Our target is a cysteine methyltransferase from a Rhodospirillaceae bacterium: MAASEATAEKTPSRALEARIHQVTRQIPVGQVATYGQIALVAGSNTARRVGRAMAMLPMGSDVPWHRVINSQGKIAIRRDGGPNPEQTRRLRDEGVRLDRQGRVDLQAVAWPGPSLQWLEANGYDIEDLILRSQRKGRKGAWVNWKL

The starting antibody Fv, numbered sequentially along each chain: VH: DVQLQESGPSLVKPSQTLSLTCSVTGDSIRPVEVSWIRKFPGNRLEYMGYVLFDVLLYYNPSLKSRISITRDTSKNQYYLDLNSVTTEDTATYYCANFGLEYWGQGTLVTVSA VL: DIVLTQSPATLSVTPGNSVSLSCRASQSIGDELHWYQQKSHESPRLLIKYDSERASGIPSRFRGRGRGTRFRLSINSVETEDFGMYFCQQDYDDLLTFGGGTKLEIK

Modelled complex:
Amino acid sequence: MAASEATAEKTPSRALEARIHQVTRQIPVGQVATYGQIALVAGSNTARRVGRAMAMLPMGSDVPWHRVINSQGKIAIRRDGGPNPEQTRRLRDEGVRLDRQGRVDLQAVAWPGPSLQWLEANGYDIEDLILRSQRKGRKGAWVNWKL
Amino acid sequence: DVQLQESGPSLVKPSQTLSLTCSVTGDSIRPVEVSWIRKFPGNRLEYMGYVLFDVLLYYNPSLKSRISITRDTSKNQYYLDLNSVTTEDTATYYCANFGLEYWGQGTLVTVSA
Amino acid sequence: DIVLTQSPATLSVTPGNSVSLSCRASQSIGDELHWYQQKSHESPRLLIKYDSERASGIPSRFRGRGRGTRFRLSINSVETEDFGMYFCQQDYDDLLTFGGGTKLEIK
């Protein structure tokens, strides 16, 4: 049983999910990334797909979902006004501070993205990534050229 | 297993706000966000939007000025508000989990004077 | 918006025969195409996710194939319980869209 699962080829969508997790794991302790940044590096068309991947993580996953925030630097915002307590706790344990509006200081804690060396070692197409990030959009990753 | 159930009024007058609740039960749920979908007479399905962990939000552009999707995690309830309704908002309203894998039974809402 | 065009609008079949339903996307969507069944007075039921992966509890007679812009749902040896509406749905873009549906009815 385990051998057949280990040799099974992943569909494009399962491969993308795995890349989302892989890229997210590279965010260092004390740093953060946006859903859009993860989407860009992993090759997802939408930040929504990254959000889905975080939501579907199994209990006890070591993927650092708490380090993924929205493009305005905000962690989860409840309608009743409070930030997500678990995400807040984990970020504070890592030395990340939230301002009075529930935002992190992106200039202080933003992850610049994975190294070129890591990208090459893990089979990412650097030229394709650069081309996609050079396409100017209102959704560009903050690390790569835009917030 | 996750179970979803829509509740709210079945009749709403034009210009009022349609307010629906989705109650989620079943397996232990980390903050499970829901999507809202509606089905018009004639079998046309329309995605309305979602709010994921309060950090990602999407509303269908055709509804953007009128729609609000919110939640109360302490009650495991999710809310849809659609203001300024017209008869064209008559539809069966569904909540579903974020990935659209589990759907509620649906609730027919008729907008009529 | 990504438009999903389903054909045929109605498909009549005798139980025991096999059918194929078509969904065409207005742009390439990779494998981010999903299939739903909806019987009268029921909510939609997920059959196939990501083009080819059967959802939990879905019989093997349902098979998805496609990629990019052209997708098909095959039902081998249609059973009487299979009659109803079938919808494709994409989540490649932020605005999720559905096809107009194919009605599978008894011949």

Every structure and outcome here is a computed prediction, untested by experiment.

We begin with L:Y92R, and predicted affinity falls sharply. (L: and H: mark the antibody's light and heavy chains; unprefixed residues are the target's.) In CDR-L3, L:Tyr92 rests against Asn45 and hydrogen-bonds to it through the backbone. With arginine, no reliable binding arrangement emerges. A positive charge is plausibly unwelcome so near Arg48 and Arg49.

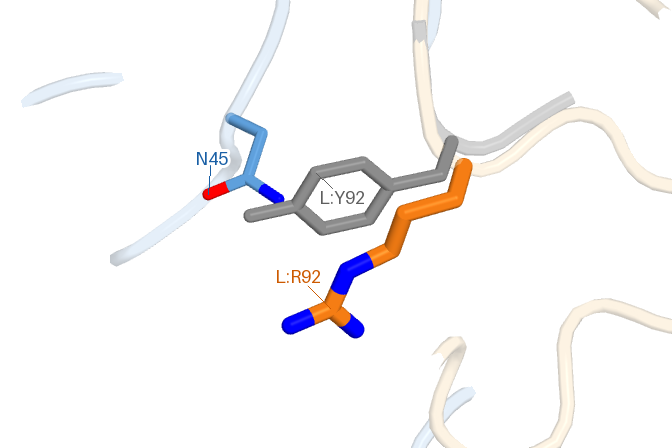
L:Y92R beside Asn45, with the old side chain gray, the new one orange and target residues blue. Here and below, any dashes link polar atoms that lie close in one sampled model; the text goes by what most predictions agree on, which may be fewer bonds.

Round two tries H:D54A in CDR-H2, and the modelled interaction gets weaker. Alanine touches Ile77, as aspartate does, but H:Val55 loses Tyr35 and H:Leu56 loses Ala47, despite some new packing elsewhere. The aspartate may help position the loop, or complement the charge of Arg78 and Arg79.

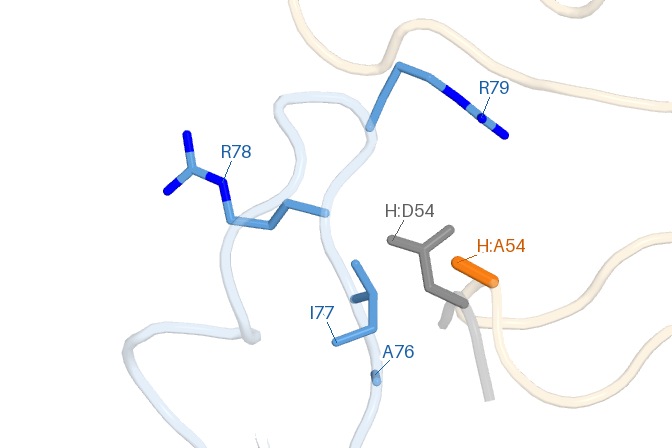
H:D54A with target residues Ala76 through Arg79.

Next come H:F53L and L:L96H together, which are predicted to diminish binding severely. In the parent sequence, H:Phe53 lies against Ala55 and L:Leu96 against Arg48. The variant has no trustworthy placement, and we cannot divide the blame between the mutations.

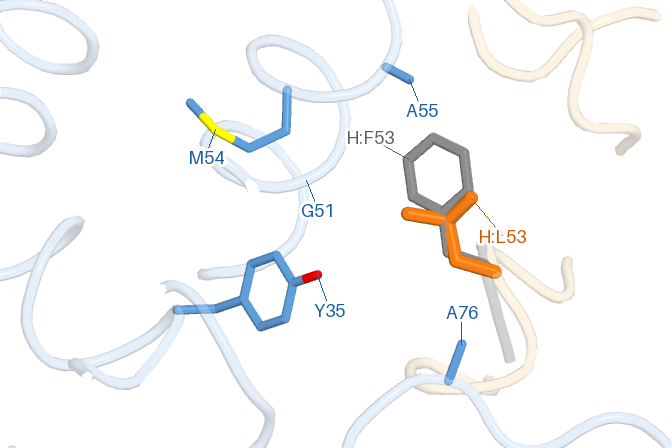
H:F53L near Tyr35, Gly51, Ala55 and Ala76, with the variant overlaid on the earlier design's pose.

With L:Y92F, predicted affinity holds about steady. Phenylalanine keeps both the packing and the backbone hydrogen bond with Asn45. Set beside the arginine result, this suggests that the ring is useful and the hydroxyl dispensable. We keep tyrosine.

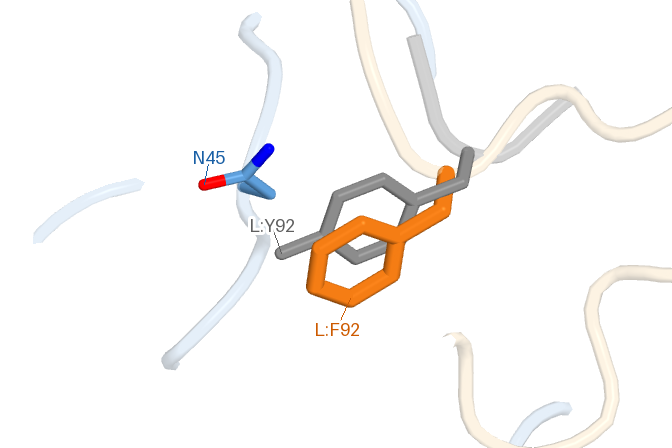
L:Y92F next to Asn45.

Round five pairs L:D31L with L:Y92H, and the modelled interaction gets much weaker. L:Asp31, in CDR-L1, touches Pro12 and Ser13 and hydrogen-bonds to the serine's side chain and backbone. A leucine side chain cannot make those bonds. But histidine also changes the ring facing Asn45, and with no dependable model of the complex, either mutation could be responsible.

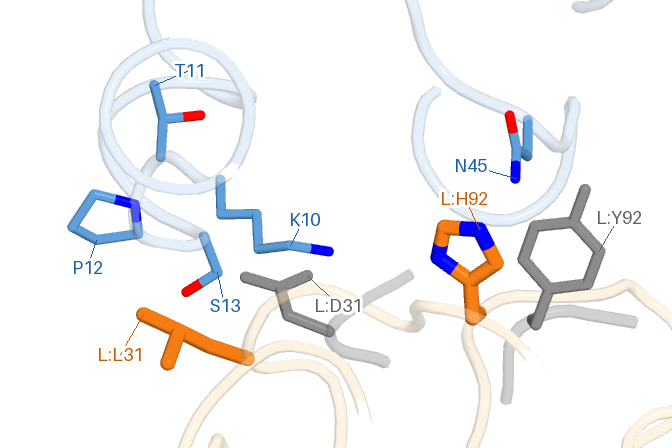
L:D31L and L:Y92H with Lys10 through Ser13 and Asn45.

In CDR-L2, L:E53L is predicted to diminish binding. The glutamate forms a salt bridge with Arg14, whereas leucine only grazes that residue. A greasy side chain seems a poor partner for this charged spot.

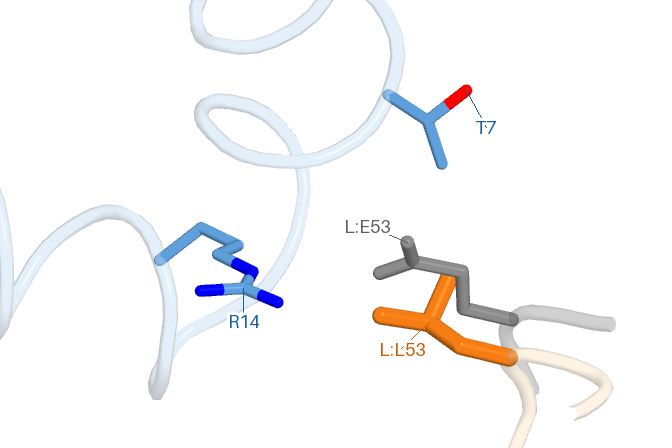
L:E53L with Thr7 and Arg14.

Now take H:F53N: predicted affinity falls steeply. The phenyl ring covers Ala55 on a target helix, and with asparagine the antibody finds no convincing position. A small polar amide probably cannot replace that broad hydrophobic surface.

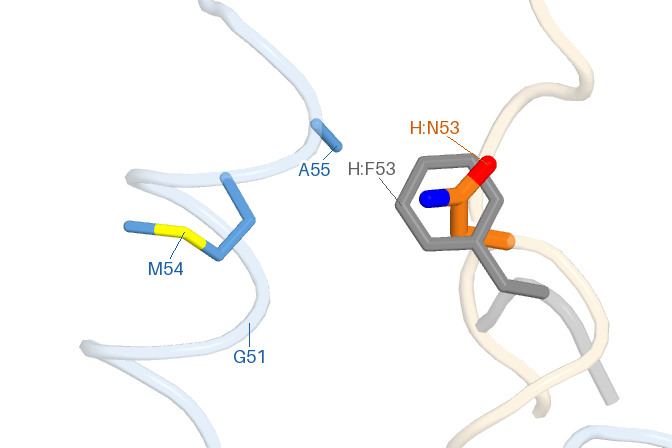
H:F53N with Gly51, Met54 and Ala55.

Round eight brings L:E53R, and the modelled interaction weakens. The salt bridge to Arg14 gives way to two positive charges side by side. Repulsion is the likely cost, and a new contact between H:Arg30 and Met56 does not make up for it.

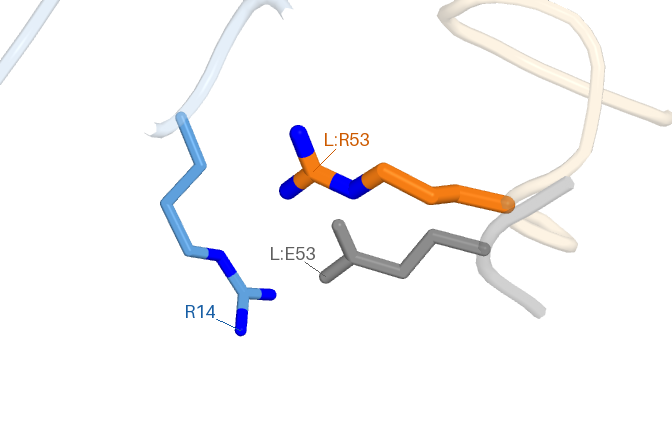
L:E53R beside Arg14.

For L:Y50I, we see a large fall in predicted affinity. This CDR-L2 tyrosine lies against Ser13 and Arg49 and hydrogen-bonds to Arg52. Isoleucine has neither the flat ring nor the hydroxyl, which may be why no credible complex appears.

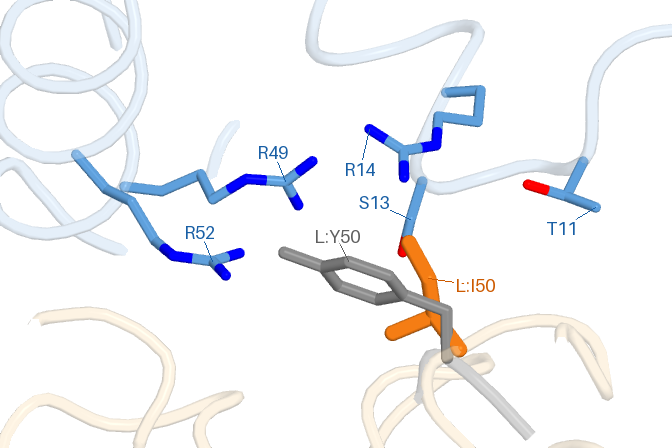
L:Y50I near Ser13, Arg49 and Arg52, with the variant superimposed on the earlier design's pose.

Back in CDR-H2, H:V55P makes the modelled interaction weaker. Valine nestles among Tyr35, Asn70, Ile75 and Ala76. Proline keeps only Asn70 of these and picks up Gln72, while H:Leu52, H:Asp54 and H:Leu56 each lose a partner. Its constrained backbone probably disturbs the fit of the whole loop. Our parent sequence is still the starting one.

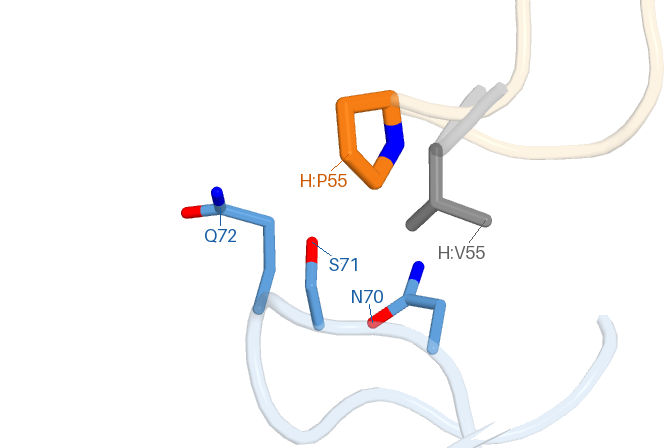
H:V55P with Asn70, Ser71 and Gln72, with the old binder overlaid on the new pose.

Round eleven is L:L96V, and predicted affinity rises. Leucine at this CDR-L3 position presses against Arg48, while the shorter valine hardly reaches it. In CDR-H3, H:Phe98 loses its hold on Arg48, and H:Glu101 its salt bridge to Arg52. In exchange, the backbone of H:Ser28 hydrogen-bonds to Arg79, H:Pro31 meets Ala55, and H:Phe53 meets Gly51. The extra room may let the antibody settle differently, though the contacts alone do not explain the net gain. This becomes the parent sequence.

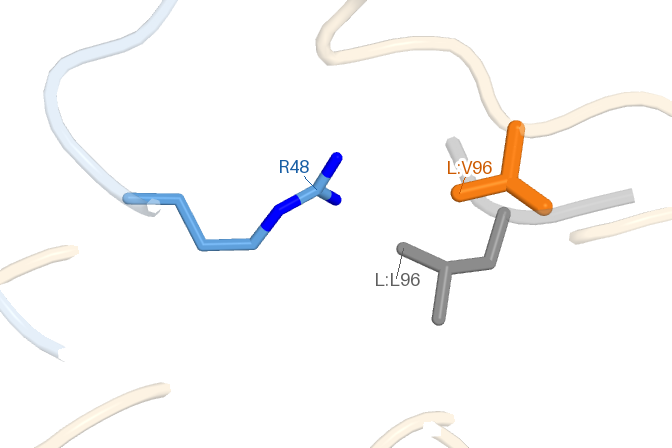
L:L96V next to Arg48.

On that background, H:E101G is predicted to boost binding. The glutamate no longer has a persistent target contact, and glycine has none either, so the effect looks indirect, perhaps through a more flexible CDR-H3. H:Leu100 takes over from H:Phe98 against Met56, H:Glu33 comes up against Arg48, and H:Thr73 gains a backbone hydrogen bond with Gly81, while H:Phe53 gives up Gly51 and Ala76. We carry the glycine forward.

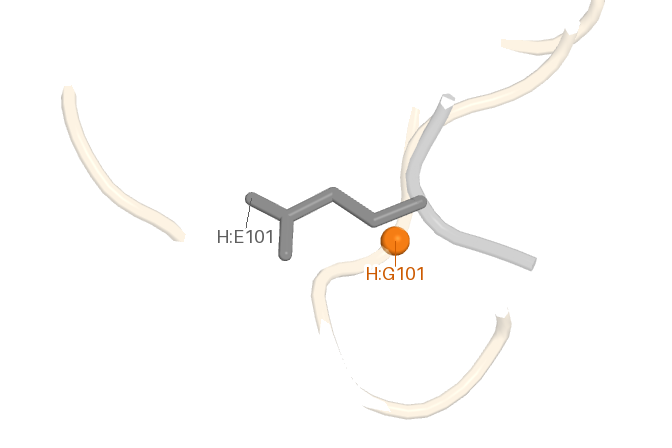
H:E101G, with no target residue near enough to be drawn.

Then comes L:E53N, which leaves the modelled interaction about as strong as before. The salt bridge to Arg14 disappears, and asparagine makes no lasting contact, though H:Arg71 gains a hydrogen bond to the backbone of Ile77. So the bridge looks dispensable here. Perhaps a neutral polar residue is tolerated where leucine and arginine are not, but those were tried on an earlier parent sequence. Glutamate stays.

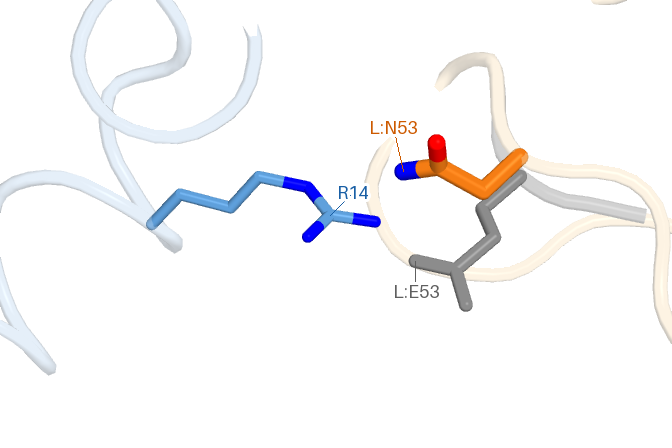
L:E53N with Arg14.

Round fourteen combines H:V32A in CDR-H1 with L:G30S in CDR-L1, and the modelled interaction gets stronger. Valine leans on Arg79, whereas alanine just brushes Ala55. Serine lightly touches Pro12, where glycine has no regular contact. Elsewhere, H:Ser35 hydrogen-bonds to Arg48, L:Tyr50 regains its bond to Arg52, and H:Phe53 returns to Ala76. Arg48 loses its packing with H:Glu33 and its bonds to the backbones of L:Asp91 and L:Asp93. The gain may come from this rearrangement, and we cannot credit either mutation alone. Both join the parent sequence.

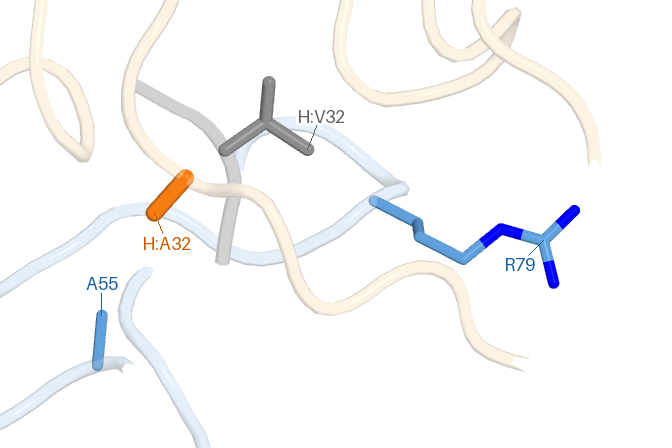
H:V32A with Ala55 and Arg79.

With H:L56R, predicted affinity falls. Leucine sits against Tyr35 and Ala47, and arginine keeps only Ala47. H:Val55 also loses Tyr35, and Arg48 loses its hydrogen bonds to H:Ser35 and H:Tyr47, although H:Leu52 and H:Phe53 add packing. A positive charge probably suits this nonpolar patch beside Arg48 poorly, so leucine remains.

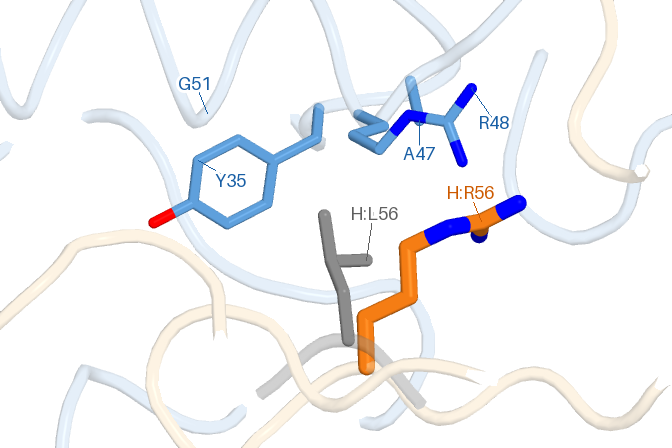
H:L56R with Tyr35, Ala47, Arg48 and Gly51.

Our best design therefore comes from round fourteen and carries L:L96V, H:E101G, H:V32A and L:G30S. Its interface is modelled with confidence, and its predicted affinity is far above that of the start.

Here is its sequence: VH: DVQLQESGPSLVKPSQTLSLTCSVTGDSIRPAEVSWIRKFPGNRLEYMGYVLFDVLLYYNPSLKSRISITRDTSKNQYYLDLNSVTTEDTATYYCANFGLGYWGQGTLVTVSA VL: DIVLTQSPATLSVTPGNSVSLSCRASQSISDELHWYQQKSHESPRLLIKYDSERASGIPSRFRGRGRGTRFRLSINSVETEDFGMYFCQQDYDDLVTFGGGTKLEIK

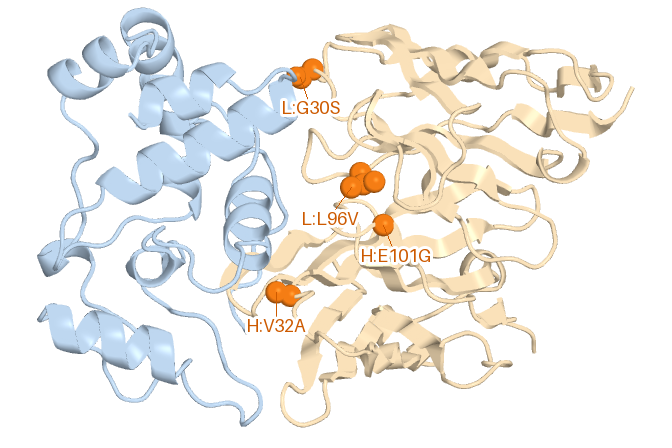
The final complex, with the target pale blue, the binder pale orange and side chains that differ from the start as orange spheres.

So what does this target want? The predictions favor acidic and hydrogen-bonding partners for its arginines. H:Glu33 bridges Arg48 and Arg52, H:Ser35 and H:Tyr47 bond to Arg48, and L:Asp91 and L:Tyr50 engage Arg52. L:Asp31 bonds to Ser13, and Arg14 is suited by glutamate or asparagine at L:53.

They also favor aromatic rings at L:50, H:53 and L:92, where tyrosine or phenylalanine serves against Asn45. CDR-H2 does best with hydrophobic H:Val55 and H:Leu56 against Tyr35, and with H:Asp54 retained beside Ile77. Smaller side chains are preferred at L:96 and H:101, as is the pairing of H:Ala32 with L:Ser30, all apparently by letting other residues fit better.

What the models discourage is arginine at L:53, L:92 or H:56, leucine facing Arg14, proline at H:55, and the loss of those aromatic rings.